Student: The target is a bacterial protein of the DUF2190 family, possibly just one domain of it.

Its sequence is: MTALTESRYTRHREGTVTAHKVKGSTQIFKGGIVCADSTGHAVPGSDTAGQTFIGVAIEDADNSSGSDGDVNVRVMARGVFSFAKGGSITQADLGQPLYIVDDQTVAVVSTVTNDIQAGRLEGFDGTDVWLRIDLH

The starting minibinder, 81 residues long, is: SNVELLSLSERRRMKRILFELHAVGDARGHEEETRELWRVFGGGMSEEEFLRRTRSMSRNEFRQLLKAFFRMIDAVDEALQ

Modelled complex:
Amino acid sequence: MTALTESRYTRHREGTVTAHKVKGSTQIFKGGIVCADSTGHAVPGSDTAGQTFIGVAIEDADNSSGSDGDVNVRVMARGVFSFAKGGSITQADLGQPLYIVDDQTVAVVSTVTNDIQAGRLEGFDGTDVWLRIDLH
Amino acid sequence: SNVELLSLSERRRMKRILFELHAVGDARGHEEETRELWRVFGGGMSEEEFLRRTRSMSRNEFRQLLKAFFRMIDAVDEALQ
């Protein structure tokens, strides 16, 4: 293995929208928060140990009758999305991290158990909040 | 604790420190940040004892302590909203 000594063509693809294999017996709804579970399969986001935030679903993905990886889901890894508040989130929290409660609900760190960050508080949308996500 | 005496800007600054420490999950190598916590949350405990206790915590114990401090700040923010 050696360092480059000339230009290379590096294969690339769109990075804002990514596709992920969905866990068996699982349904994901468009607009929901999506996590990878402990085996790396996409599931609806929840406050569950071992989950990692991977984006917001841009399509429905119904693997309810399938095995691991039979269906893919495309997710948006960057943007500002509106979700419900899990408990109190106030103006004092502006710009601070927000954490996953479920696939449509976020909260401040003191409210959750497993501290799975989805993004930062961007603002308020009526009784909901704007969540800024920026996965790289 | 003196959390109720903090201004909004001071509470926001304290939360930035709490988030930095929460991300690391370890007080060792972060004495200045931990000292900042002591000034607000130490409750009469000496700086030396506070730093000693926090350095001896596991990652989980330390993160749970930090979440308790978050809750204290959040309670003030909620009461004042």

Where do they meet?

Tutor: The target's site includes a short helix carrying Ala92 and Asp93, a strand with Gln96, Pro97 and Tyr99, and a stretch from Val108 to Asp115. The binder faces it with helices 1 and 4. Every structure and outcome here is computed from models of the complex, not measured.

Student: What does the mutation L8K do to the starting design?

Tutor: It scores far below the start, which is our running best. The binder's Leu8, in helix 1, rests against the target's Ala92, and with lysine the binder has no reliable placement. A charged side chain may suit that nonpolar contact poorly.

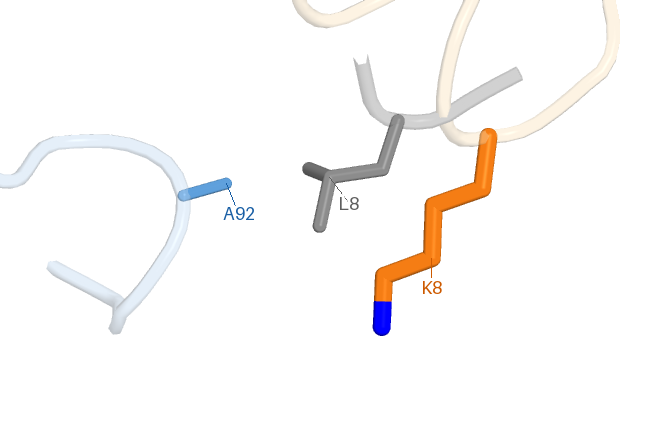
L8K near the target's Ala92, with the old side chain in gray, the new one in orange and the target residue in blue. Only one of the repeated predictions is pictured each time, with dashes for its possible hydrogen bonds; the text follows the consensus of the predictions, so the two can differ.

Student: And L8I?

Tutor: That also scores far below the running best, and the pose becomes uncertain. Isoleucine is hydrophobic too, so charge cannot explain both results. The contact with the target's Ala92 may depend on leucine's particular shape.

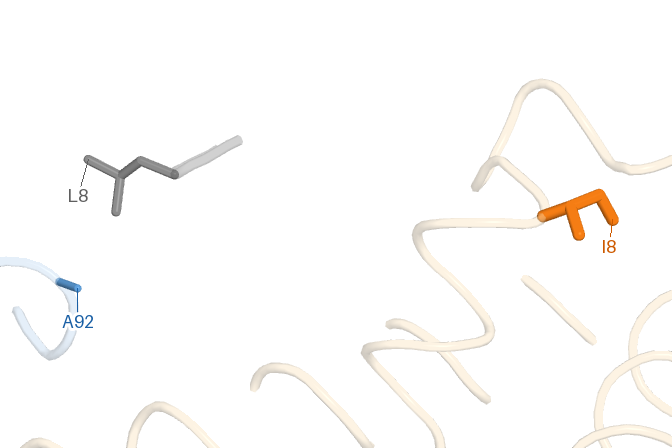
L8I laid onto the earlier design's pose, beside the target's Ala92.

Student: What about L8Y/R12W?

Tutor: The pair scores far below the running best. One helical turn from Leu8, the binder's Arg12 hydrogen-bonds to the backbone of the target's Ala92 and Leu94. With two bulky aromatics there, no convincing complex emerges, and either could be responsible.

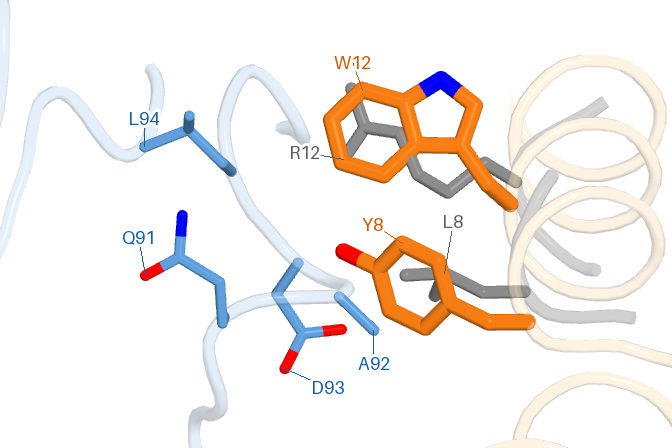
L8Y/R12W with the target's Gln91, Ala92, Asp93 and Leu94.

Student: How does F19Y fare?

Tutor: It scores below the running best. Phe19, in binder helix 1, lies against the target's Gln96, Pro97, Tyr99 and Val109. Tyrosine keeps Gln96 and Pro97 and hydrogen-bonds to the target's Asp93, but the binder's Leu8 contact and Arg12 backbone bonds disappear. Accommodating the hydroxyl may shift the helix at their expense.

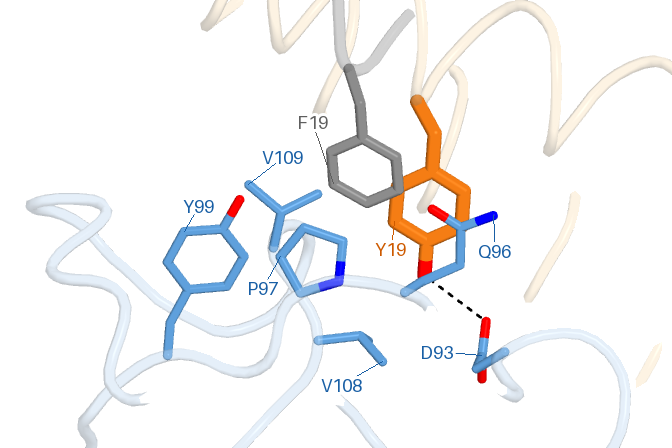
F19Y among target residues including Asp93, Gln96, Pro97, Tyr99 and Val109.

Student: What happens with R12G?

Tutor: This step scores far below the running best, with no dependable pose. Glycine cannot replace arginine's hydrogen bonds to the target backbone at Ala92 and Leu94, and it also tends to destabilize helices. Both effects may contribute.

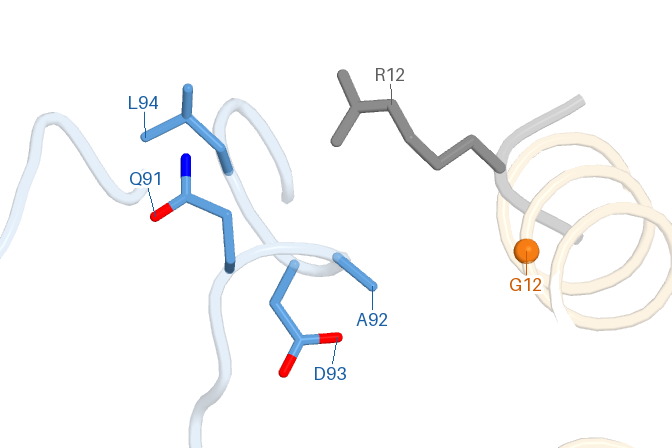
R12G beside the target's Gln91 through Leu94.

Student: And Q81I?

Tutor: It scores far below the running best. Gln81, in the loop that ends the binder, leans on the target's Thr90. With isoleucine the binder cannot be placed confidently, a larger effect than that contact readily explains.

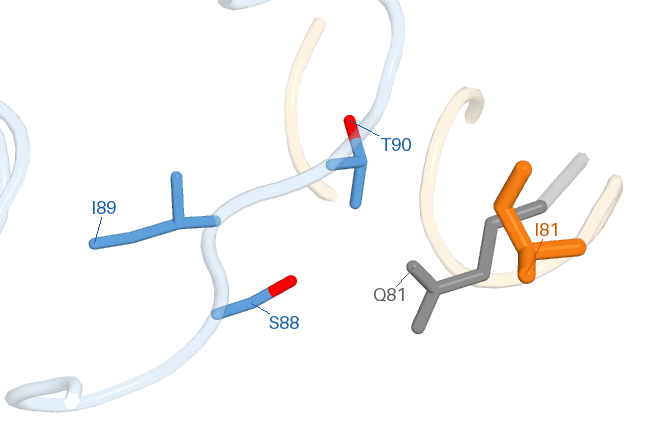
Q81I with the target's Ser88, Ile89 and Thr90.

Student: What does R71Q/Q81A give?

Tutor: It scores about level with the running best, so we keep the starting design. Gln71, in binder helix 4, touches the target's Ser110 as arginine does, and Ala81 still meets Thr90. The binder's Arg63 also gains a salt bridge to the target's Asp115. Glutamine seems dispensable at 81, so isoleucine's branched shape may be the difficulty there.

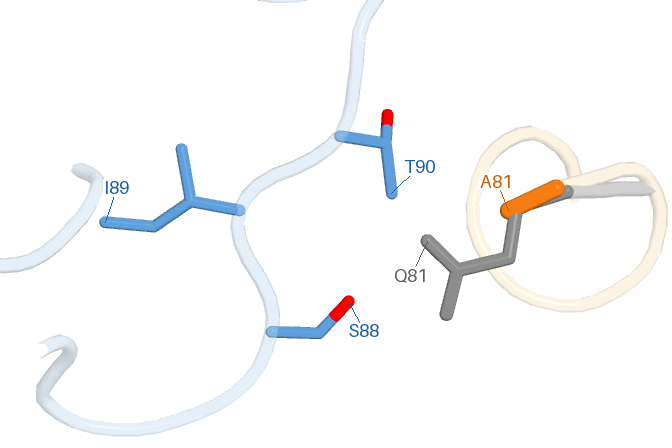
Q81A with the target's Ser88, Ile89 and Thr90.

Student: How about D74N?

Tutor: That scores far below the running best. Asp74, in binder helix 4, hydrogen-bonds to the target's Ser110 but sits near its negatively charged Asp93. Asparagine removes the like charge and can still form hydrogen bonds, yet it yields no reliable pose. The contacts do not explain this.

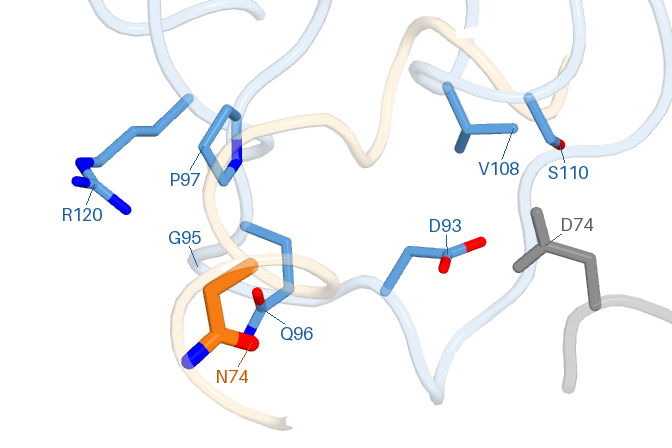
D74N laid onto the earlier design's pose, with target residues including Asp93, Val108 and Ser110.

Student: What does F19N do?

Tutor: It scores above the running best and takes its place. Asn19 gives up the ring's packing against the target's Tyr99 and Val109, keeps Pro97 and hydrogen-bonds to Gln96. The binder's Arg12 moves a backbone hydrogen bond from the target's Ala92 to Gln91, and both Arg12 and Lys15 now pack against Ala92. Unlike tyrosine, this small side chain may add a polar contact while letting helix 1 settle.

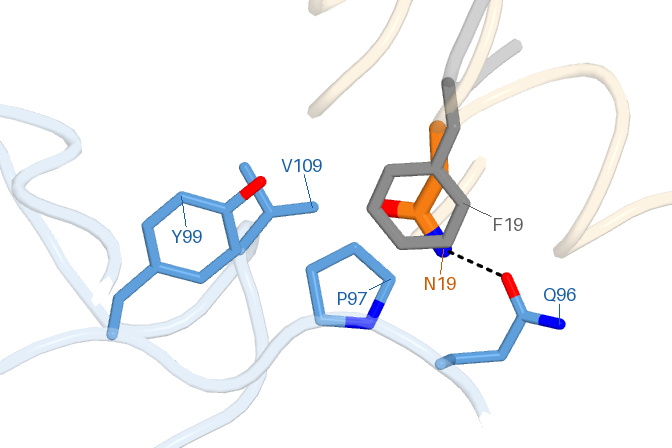
F19N with the target's Gln96, Pro97, Tyr99 and Val109.

Student: With Asn19 carried forward, what about F70A/E78L?

Tutor: Together they score below the running best. Phe70, in binder helix 4, covers the target's Val108, Val109 and Ser110, whereas alanine only grazes Ser110. Binder position 78 just brushes the target's Ser88 either way, and Lys15 loses its packing against Ala92 and Asp93. Losing the ring is a plausible cause, though this step cannot separate the mutations.

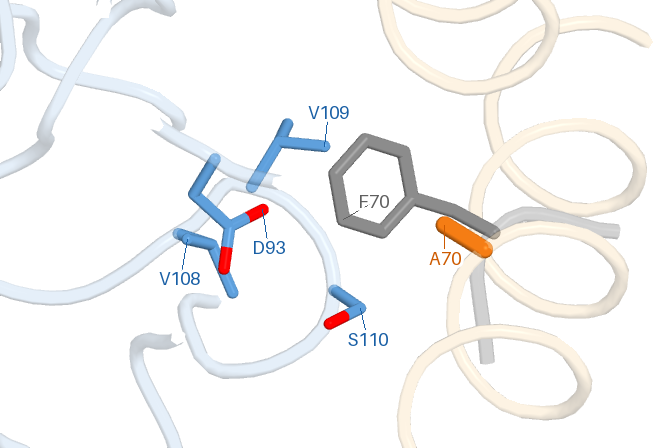
F70A with the target's Asp93, Val108, Val109 and Ser110.

Student: And R39Q?

Tutor: It scores much the same as the running best and is not kept. Position 39 is in binder helix 2, where neither side chain makes lasting contact with the target.

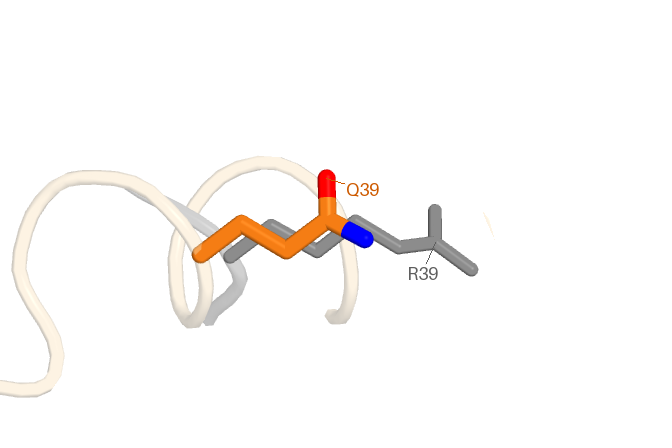
R39Q, with no target residue close enough to draw.

Student: What comes of R63Q?

Tutor: It scores about even with the running best, so Arg63 stays. In this design that helix 4 arginine only skims the target's Asp115. Glutamine loses the touch at no evident cost.

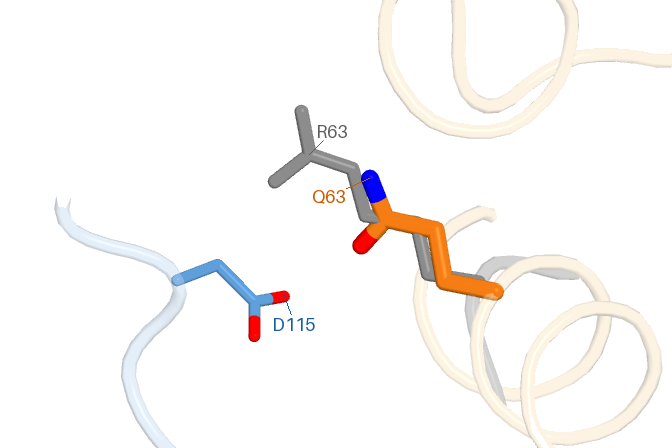
R63Q near the target's Asp115.

Student: How does D74E compare?

Tutor: Glutamate scores on a par with the running best and is not adopted. It keeps the hydrogen bond to the target's Ser110, and its charge no longer lies close to Asp93. Easing that repulsion is apparently not enough by itself.

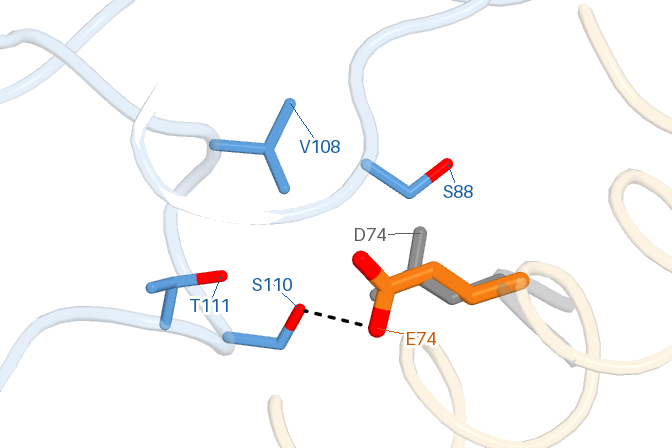
D74E with the target's Ser88, Val108, Ser110 and Thr111.

Student: And D74V?

Tutor: Valine scores above the running best and is carried forward with Asn19. It drops both the hydrogen bond to the target's Ser110 and the charge near Asp93, lightly touching Ser88, Val108 and Ser110. Elsewhere, the binder's Lys67 and Glu78 gain packing against the target's Val109 and Ser88, and Asp77 hydrogen-bonds to Thr90. Since neutral asparagine fares so poorly, the benefit may come from a compact nonpolar group reseating helix 4, beyond any loss of charge.

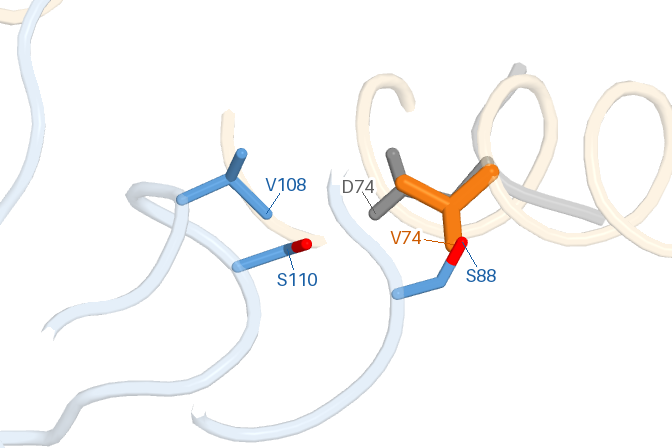
D74V with the target's Ser88, Val108 and Ser110.

Student: What does E4A/F70Y do?

Tutor: This pair scores above the running best, and both mutations are kept. The binder's Tyr70 preserves the ring's packing against the target's Val108, Val109 and Ser110 and adds a hydrogen bond to Asp93, though Asp77 loses its bond to Thr90. Position 4, in a binder loop, has no persistent target contact before or after. The new hydroxyl is the likelier explanation, but neither mutation is tested alone.

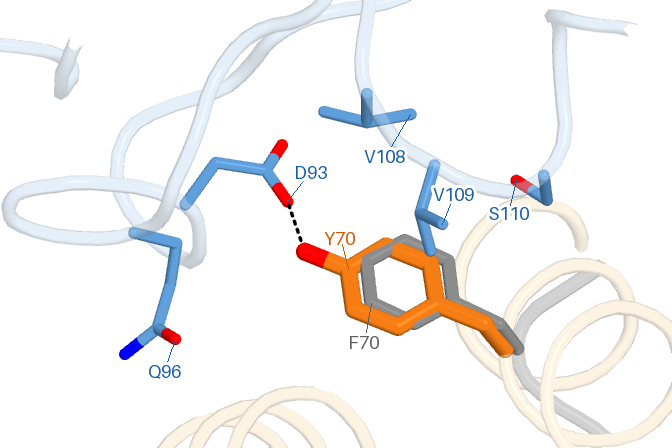
F70Y with the target's Asp93, Gln96, Val108, Val109 and Ser110.

Student: What about R16Q/S56A?

Tutor: It scores roughly level with the running best and is set aside. In binder helix 1, arginine and glutamine alike only brush the target's Gln96. Position 56, in helix 3, makes no regular contact in either form.

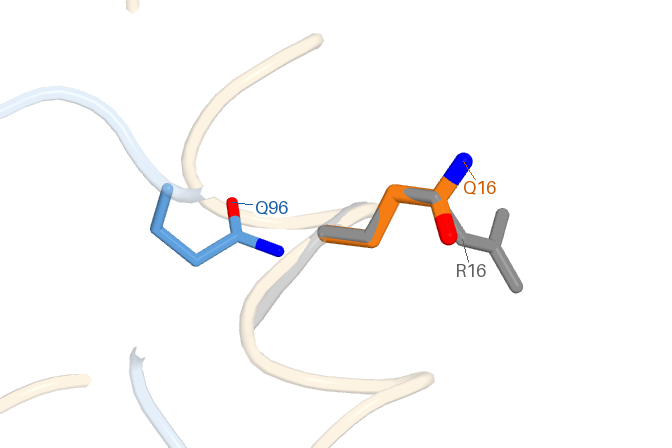
R16Q near the target's Gln96.

Student: How does H22W/R63Y fare?

Tutor: It scores far below the running best, leaving the pose in doubt. His22, in binder helix 1, nestles against the target's Tyr99, Val109 and Asp115 and hydrogen-bonds to Asp115, which Arg63 only grazes. Tryptophan may be too large for that spot. Still, tolerance of glutamine at 63 does not rule out harm from tyrosine.

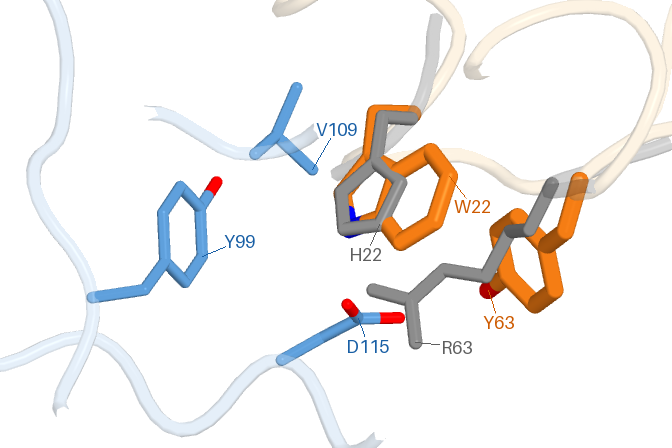
H22W/R63Y with the target's Tyr99, Val109 and Asp115.

Student: And E31D?

Tutor: This mutation scores far below the running best, with no trustworthy placement. Glu31, in binder helix 2, has no sustained contact with the target, so the interface offers no explanation. Aspartate is less favorable in helices and might disturb the binder's fold.

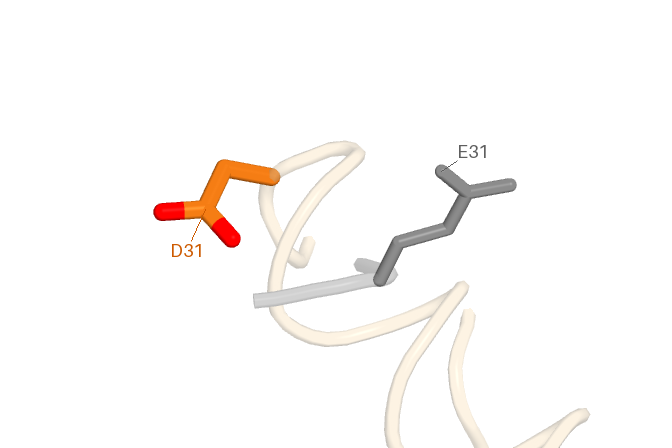
E31D laid onto the earlier design's pose, with no target residue close enough to draw.

Student: Which design is best overall?

Tutor: The one carrying E4A/F19N/F70Y/D74V. It scores far above the start, and its interface is predicted with confidence.

Its sequence is: SNVALLSLSERRRMKRILNELHAVGDARGHEEETRELWRVFGGGMSEEEFLRRTRSMSRNEFRQLLKAFYRMIVAVDEALQ

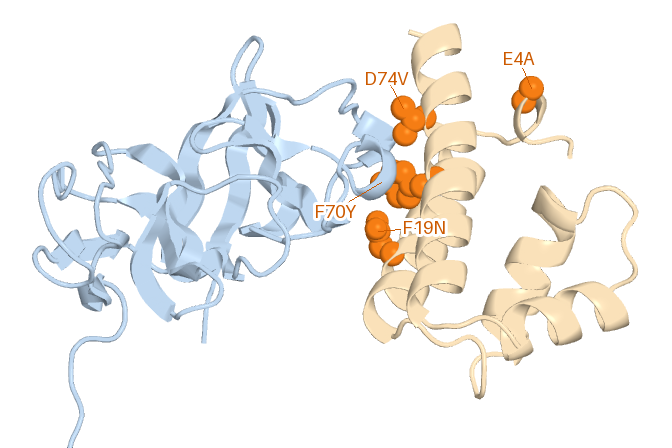
The whole final complex, with the target in pale blue, the binder in pale orange and the side chains that differ from the start as orange spheres.

Student: So what does this target want from a binder?

Tutor: On binder helix 1, the predictions favor leucine at 8 against the target's Ala92, arginine at 12 reaching its backbone, and a small polar asparagine at 19 bonding to its Gln96. On helix 4, they favor a compact nonpolar valine at 74 and an aromatic ring at 70 over the target's Val108 to Ser110, although the evidence at 70 comes from paired mutations.

The best design also gives the site's acidic residues partners. The target's Asp93 takes a salt bridge from the binder's Lys15 and a hydrogen bond from Tyr70, and its Asp115 takes the same from Lys67 and His22, though neither lysine is varied.

Binder positions 16, 39, 56, 63 and 71 appear to tolerate a mild substitution. The predictions disfavor replacing Leu8 or Arg12, and introducing tyrosine at 19, aspartate at 31, asparagine at 74 or isoleucine at 81. Less certainly, they argue against tryptophan at 22 and alanine at 70. Several of these swaps look conservative, so chemical resemblance alone is a poor guide here.